# Shaping a nanobody against an HxlR family regulator

Target, an HxlR family transcriptional regulator from Bacteroidota: MEIEELSTEQKIKHVQDTLFVMSGKWELPVLIAINAGNIRFKDLQRSVPNITTKVLSKELKDLEINKLVVRTIYNTSPVSIEYRVSPYCKSLKPLVDEMIKWGYNHRIEISK

Starting nanobody (VHH): EVQLVESGGGLVQAGGSLRLSCVASGIDSTLDVAAWYRQPPGNERDWVATIVYGETTYADSVKGRFTVSRDNAKNTLYLQMNSLEPEDTATYYCWDVIAQIWGQGTLVTVSS

Co-folded model of the target and the binder:
Amino acid sequence: MEIEELSTEQKIKHVQDTLFVMSGKWELPVLIAINAGNIRFKDLQRSVPNITTKVLSKELKDLEINKLVVRTIYNTSPVSIEYRVSPYCKSLKPLVDEMIKWGYNHRIEISK
Amino acid sequence: EVQLVESGGGLVQAGGSLRLSCVASGIDSTLDVAAWYRQPPGNERDWVATIVYGETTYADSVKGRFTVSRDNAKNTLYLQMNSLEPEDTATYYCWDVIAQIWGQGTLVTVSS
Repeated sequence: MEIEELSTEQKIKHVQDTLFVMSGKWELPVLIAINAGNIRFKDLQRSVPNITTKVLSKELKDLEINKLVVRTIYNTSPVSIEYRVSPYCKSLKPLVDEMIKWGYNHRIEISK
Repeated sequence: EVQLVESGGGLVQAGGSLRLSCVASGIDSTLDVAAWYRQPPGNERDWVATIVYGETTYADSVKGRFTVSRDNAKNTLYLQMNSLEPEDTATYYCWDVIAQIWGQGTLVTVSS
């Protein structure tokens, strides 16, 4: 796909599709934390400031529905659960990296 | 902090029915991923059933007789036990997979 060949309407539509999935307060922070190795619920909650258990549980469910997170249920004694980014989610890494870079520089700019 | 309290246990004759409840208290419990276990007298704790966001699985020994359900509004997990047998005699425990905590247990005694 060549971005330069897209009409303005098409560009807006594709950005809106991305925002529909990624526009929440918690989706990207949770994905970043999982990708950093926080695959257990308690580790995730600890690594994402101010997220409650209820919110984290709902966000993980939503991320799974959107195919960005895979949960695995282990028949250990007792039963346990882990969360990992899906193979499909890895395609978001370049986007997330640029968002992080832009956010860092933006904070510096508005603090002047 | 989360606490789980099981209730509904008691003495019942074979062929009878009981419904167990597990109530989660505290701001961090959802019971969206949870399990029931039972510990027969003098034995180890055995897996009974698991629920993952409404999807249930059962041990072979209880399939067709036991049903797990959840009431989101009451933050309560249920175990409906039908066609009870003396072999079902045990202390029943609720396990919150997300919070990684056990309830205190409720005793079920099935007399022949």

The site on the target spans helical residues F41, K42, Q45, T53, K54, S57, L60 and K61, strand residues R71, I73, S80, I81 and Y83, and loop residues T52, T76, P78 and V79. Numbering runs sequentially along each chain and follows no antibody scheme. Every structure and effect described here is a computer prediction, not a measurement. Each round is compared with the baseline, the best design so far.

## Round 1

What does I98G, in the binder's CDR3, do?

Result: The variant is expected to be a stronger binder and becomes the baseline. The starting nanobody cannot be placed reliably on the target, whereas this one can, with G98 just grazing target F41 and K42. Since glycine adds so little contact, the benefit probably comes from removing an awkward side chain or freeing the loop.

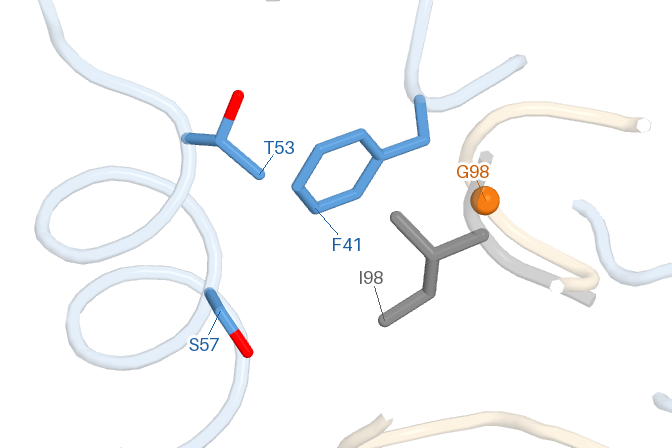
I98G near target F41, T53 and S57, with the old side chain gray, the new one orange and target residues blue. Here and below, any dashes link polar atoms that lie close in one sampled model; only those that persist from model to model count as bonds in the text.

## Round 2

How does glycine fare in CDR1, as T30G?

Result: A much weaker binder is expected, so T30 stays. Threonine rests against target T53 and K54, and without it the complex has no dependable arrangement. Lost packing and a looser loop may both contribute.

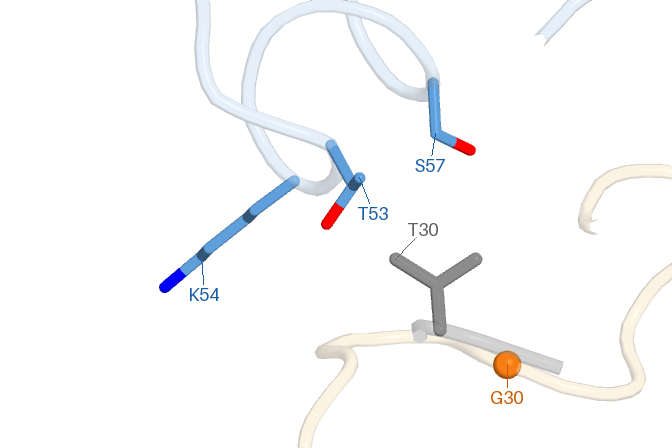
T30G beside target T53, K54 and S57.

## Round 3

What follows from A99M in CDR3?

Result: This design is expected to be a stronger binder, and M99 is carried forward. Alanine makes a backbone hydrogen bond to target K42, while methionine packs against both F41 and K42. Its long, flexible side chain plausibly suits an aromatic ring and a lysine's hydrocarbon stem. Binder Y53 also gains contact with target R71.

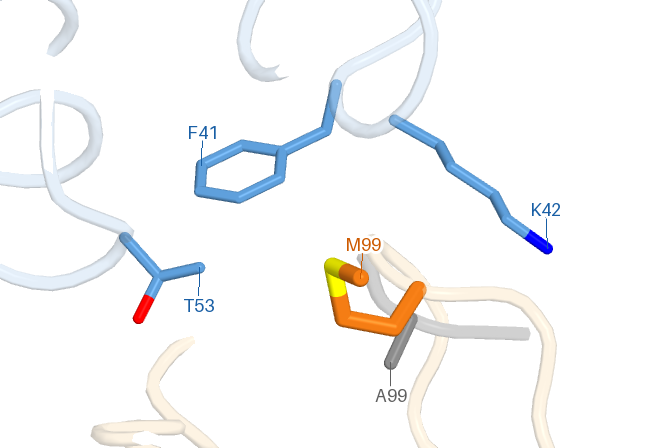
A99M with target F41, K42 and T53.

## Round 4

What is the effect of Y53I in CDR2?

Result: It is expected to be a much weaker binder and is dropped. Tyrosine hydrogen-bonds to the side chain and backbone of target S57 and lies against K61 and R71. Isoleucine has neither hydroxyl nor ring, which may explain why its variant finds no convincing position.

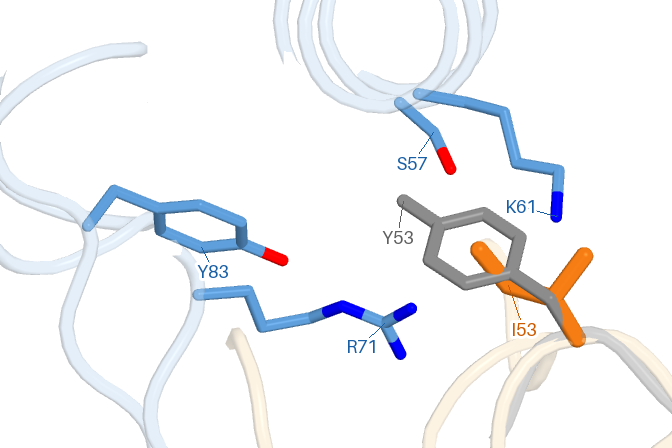
Y53I laid onto the earlier design's pose, with target S57, K61, R71 and Y83.

## Round 5

What happens when T30D puts a negative charge in CDR1?

Result: The expectation is a much weaker binder, leaving the baseline unchanged. Threonine touches target K54, so aspartate might seem a natural partner, yet no reliable complex emerges. A nearby lysine does not guarantee a salt bridge.

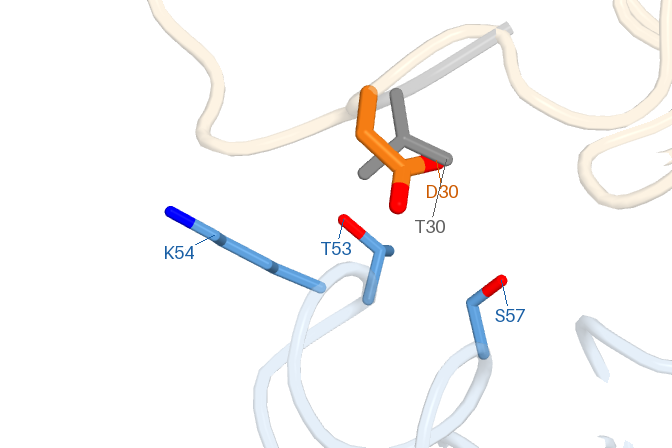
T30D near target T53, K54 and S57.

## Round 6

How does T30A compare at the same CDR1 position?

Result: This variant is expected to be a weaker binder, and T30 remains. Alanine loses the packing on target K54 and makes no consistent contact. The setback is milder than with glycine or aspartate, perhaps because alanine adds neither flexibility nor charge.

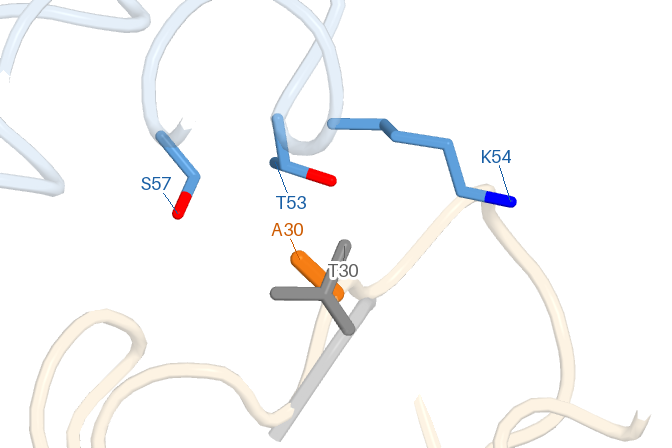
T30A alongside target T53, K54 and S57.

## Round 7

What does V52A do in CDR2?

Result: A much weaker binder is expected, so V52 is kept. Valine sits against target R71 and I73, and trimming it leaves the nanobody's placement uncertain. Alanine is probably too short to cover this patch.

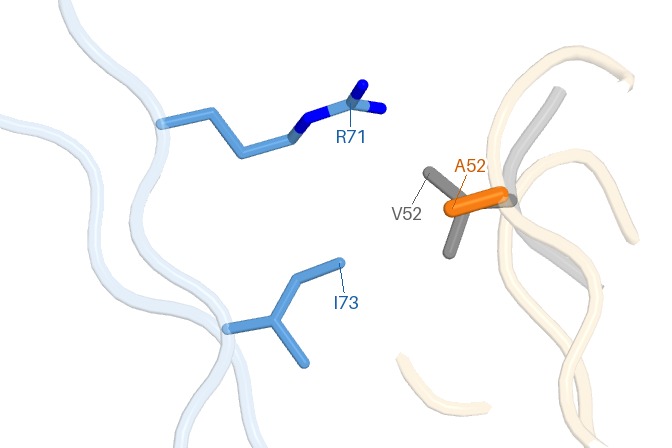
V52A facing target R71 and I73.

## Round 8

What comes of exchanging aromatic rings in CDR3, with W95F?

Result: The design is expected to be a stronger binder and takes over as the baseline. Both rings pack against target P78. Tryptophan's hydrogen bond to the backbone of target V79 disappears, but binder Q100 now bonds to that backbone. The smaller ring may let CDR3 settle better around the target loop.

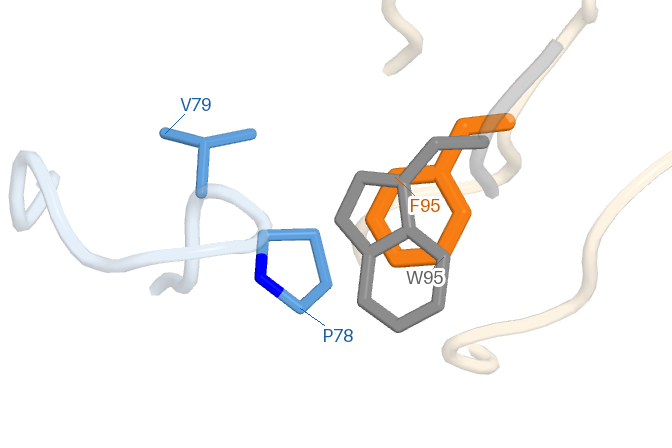
W95F beside target P78 and V79.

## Round 9

What about F95V at that CDR3 position?

Result: It is expected to be a much weaker binder, and F95 stays. With the ring against target P78 gone, no trustworthy binding mode remains. Aromatic faces pack well on proline, and valine is probably a poor replacement.

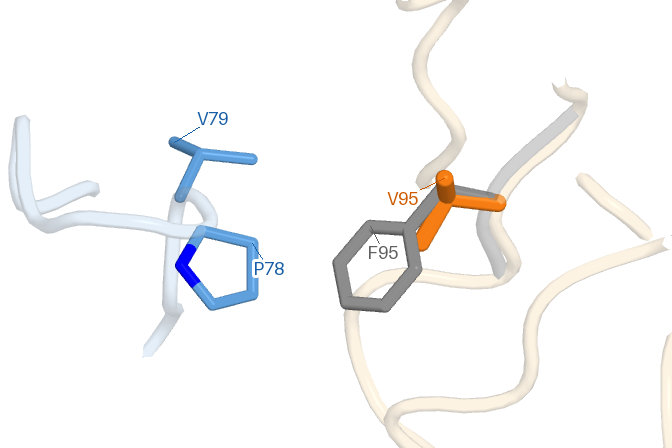
F95V laid onto the earlier design's pose, with target P78 and V79.

## Round 10

How does Y53R in CDR2 fare?

Result: A much weaker binder is expected, and the substitution is discarded. Arginine keeps contact with target K61 and forms a salt bridge with E64, but loses tyrosine's hydrogen bonds to S57 and brings positive charge near R71. Those costs appear to outweigh the new ion pair.

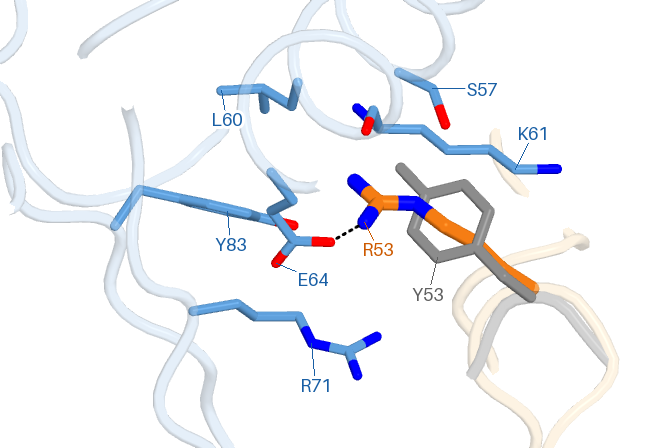
Y53R among target S57, L60, K61, E64, R71 and Y83.

## Round 11

What does A35P, at the end of CDR1, change?

Result: This design is expected to be a much weaker binder, so A35 stays. Alanine has no consistent target contact, so lost contacts cannot explain why the variant lacks a reliable placement. Proline may distort the nanobody's own backbone.

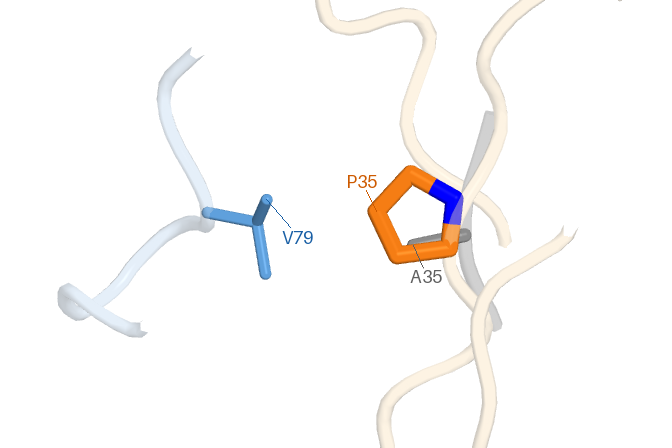
A35P with target V79.

## Round 12

What happens when D28N removes a charge from CDR1?

Result: The variant is expected to be a comparable binder, and the baseline keeps D28. Aspartate packs against target T53 and bonds to it through the binder backbone, while asparagine only brushes it. The charge seems dispensable in this setting.

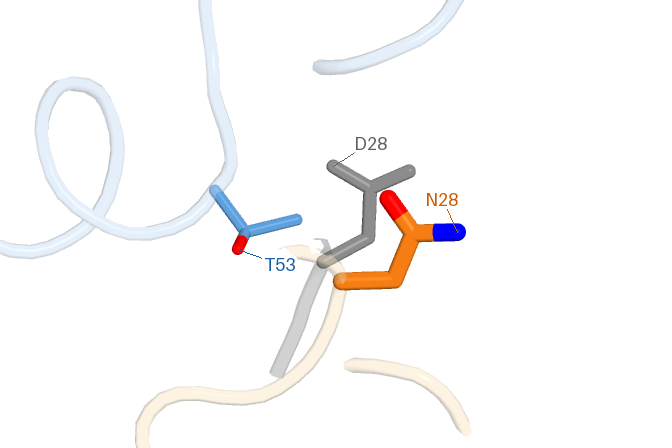
D28N next to target T53.

## Round 13

What is the effect of G98V in CDR3?

Result: The expectation is a much weaker binder, and G98 remains. Glycine skims target F41, K42 and I81. Valine packs on F41, but binder T30 loses contact with target T53 and K54, and binder D32 loses its hydrogen bond to target S57. Like the original isoleucine, valine branches at the beta carbon, which may crowd this spot and displace CDR1.

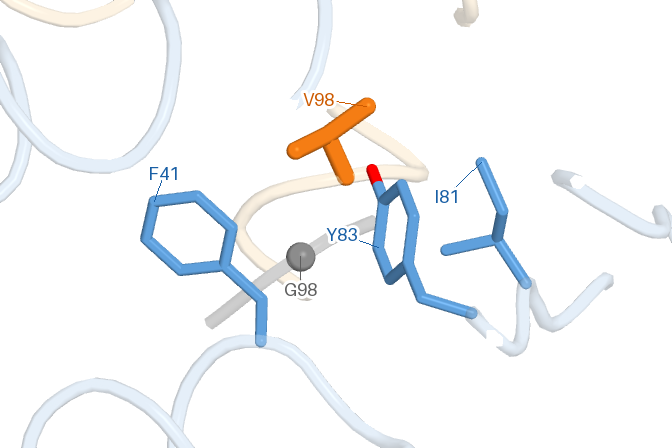
G98V near target F41, I81 and Y83.

## Round 14

How does V52Y/F95V, spanning CDR2 and CDR3, perform?

Result: The pair is expected to give a weaker binder, and neither substitution is kept. Binder Y52 retains valine's contacts with target R71 and I73, adds K61, E64 and I81, and hydrogen-bonds to E64. Binder V95 touches target V79 instead of P78. Framework Y37 trades its bond to the target V79 backbone for one to the T76 backbone and packs on T76 and S77, while binder T30 leaves target T53.

F95V alone fares worse on this same baseline, so V52Y appears to compensate in part. Its value alongside F95 is untested.

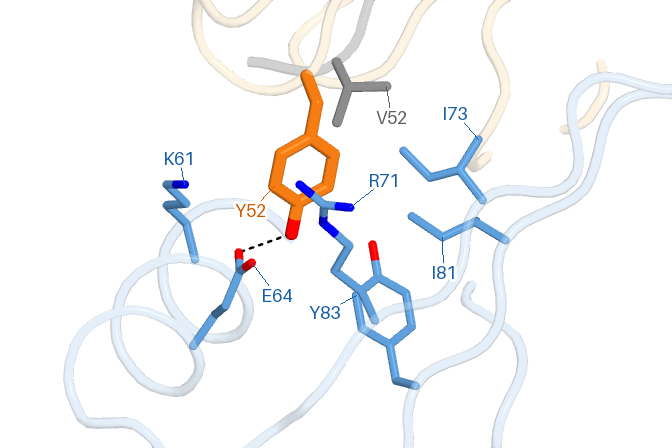
V52Y among target K61, E64, R71, I73, I81 and Y83.

## Round 15

What follows from T30S/Q100R, in CDR1 and CDR3?

Result: This design is expected to be a stronger binder, and both substitutions enter the baseline. Serine exchanges threonine's packing on target T53 and K54 for a backbone hydrogen bond to T53. Arginine keeps glutamine's bond to the target V79 backbone, adds one to the P78 backbone and lies against S80, as suits a long hydrogen-bond donor. Binder D28 also gains packing on target T52 and further bonds to T53. Neither substitution is tested alone, so the credit cannot be divided.

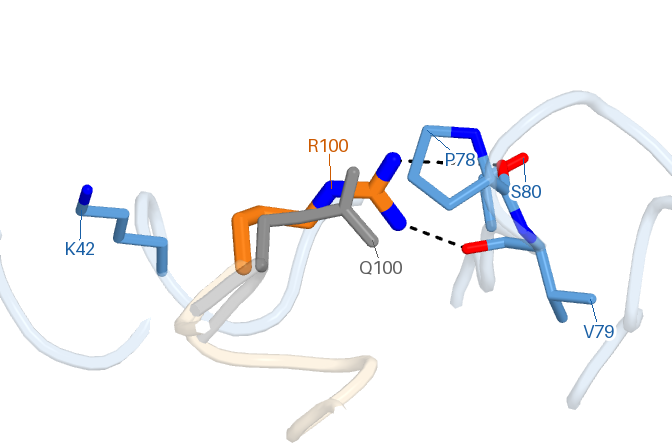
Q100R with target K42, P78, V79 and S80.

## Round 16

What does G98F do in CDR3?

Result: An about equally strong binder is expected, so G98 stays. Where glycine hardly meets the target, phenylalanine packs against F41, S57, I81 and Y83, and binder D28 gains a hydrogen bond to target Q45. However, binder S29 and S30 lose their backbone bonds to target T53, and binder D32 stops packing on target S57. Gains and losses seem to cancel, suggesting that size alone is not what counts against valine and isoleucine.

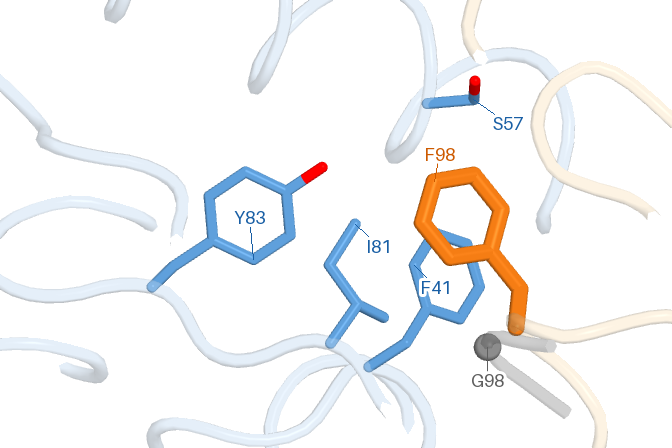
G98F beside target F41, S57, I81 and Y83.

## Round 17

How does Y53V in CDR2 compare?

Result: It is expected to be a weaker binder and is set aside. Valine retains contact with target K61 but gives up R71 and all of tyrosine's interactions with S57, again pointing to the value of a ring tipped with a hydroxyl.

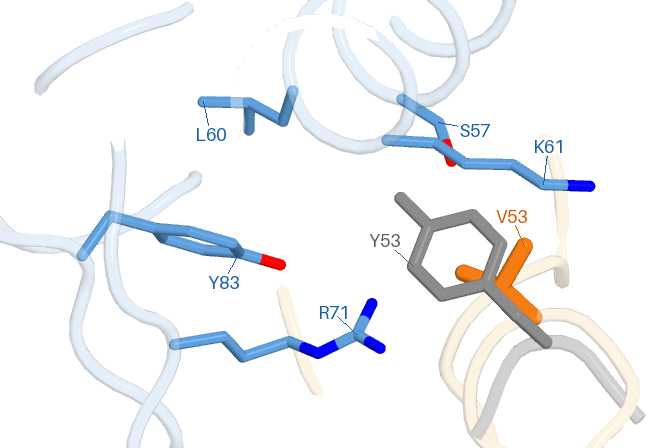
Y53V with target S57, L60, K61, R71 and Y83.

## Round 18

What comes of D28P in CDR1?

Result: A much weaker binder is expected, and D28 stays. Aspartate packs against target T52 and T53 and hydrogen-bonds to T53, whereas the proline variant cannot be positioned with confidence. Unlike asparagine, proline lacks both a polar side chain and a backbone NH, and its rigidity may reshape the loop.

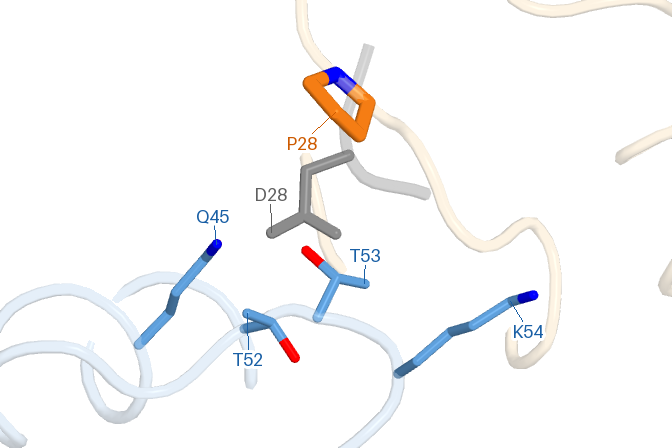
D28P near target Q45, T52, T53 and K54.

## The final design

The best design comes from round 15, carries T30S/W95F/I98G/A99M/Q100R, and is expected to be a much stronger binder than the start, with a confidently predicted interface.

Final sequence: EVQLVESGGGLVQAGGSLRLSCVASGIDSSLDVAAWYRQPPGNERDWVATIVYGETTYADSVKGRFTVSRDNAKNTLYLQMNSLEPEDTATYYCFDVGMRIWGQGTLVTVSS

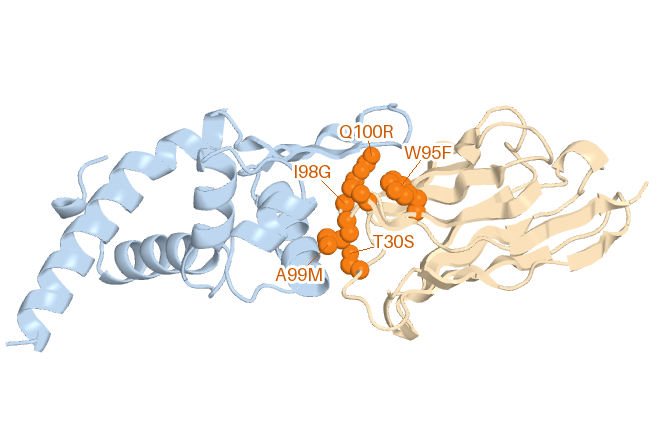
The whole final complex, with the target pale blue, the binder pale orange and side chains that differ from the start as orange spheres.

## What this target wants

Around the target's P78–I81 stretch, the predictions favor aromatic packing and hydrogen bonds to the backbone. Binder F95 joins framework Y37 and W102 against target P78, binder Y37 and R100 supply the bonds, and binder V33 and V97 cover target I81. Toward target F41 and K42, they favor a long nonpolar residue such as binder M99, with glycine or phenylalanine at 98.

In CDR2, they favor more bulk than alanine at 52, against target R71 and I73, and tyrosine at 53 to reach target S57. In CDR1, they favor a polar residue at 28 and a small hydroxyl-bearing one at 30 beside target T53, with binder D32 bonding to target S57.

The predictions disfavor beta-branched residues at binder position 98, valine at 95, aliphatic residues or arginine at 53, proline at 28 or 35, and glycine, alanine or aspartate at 30.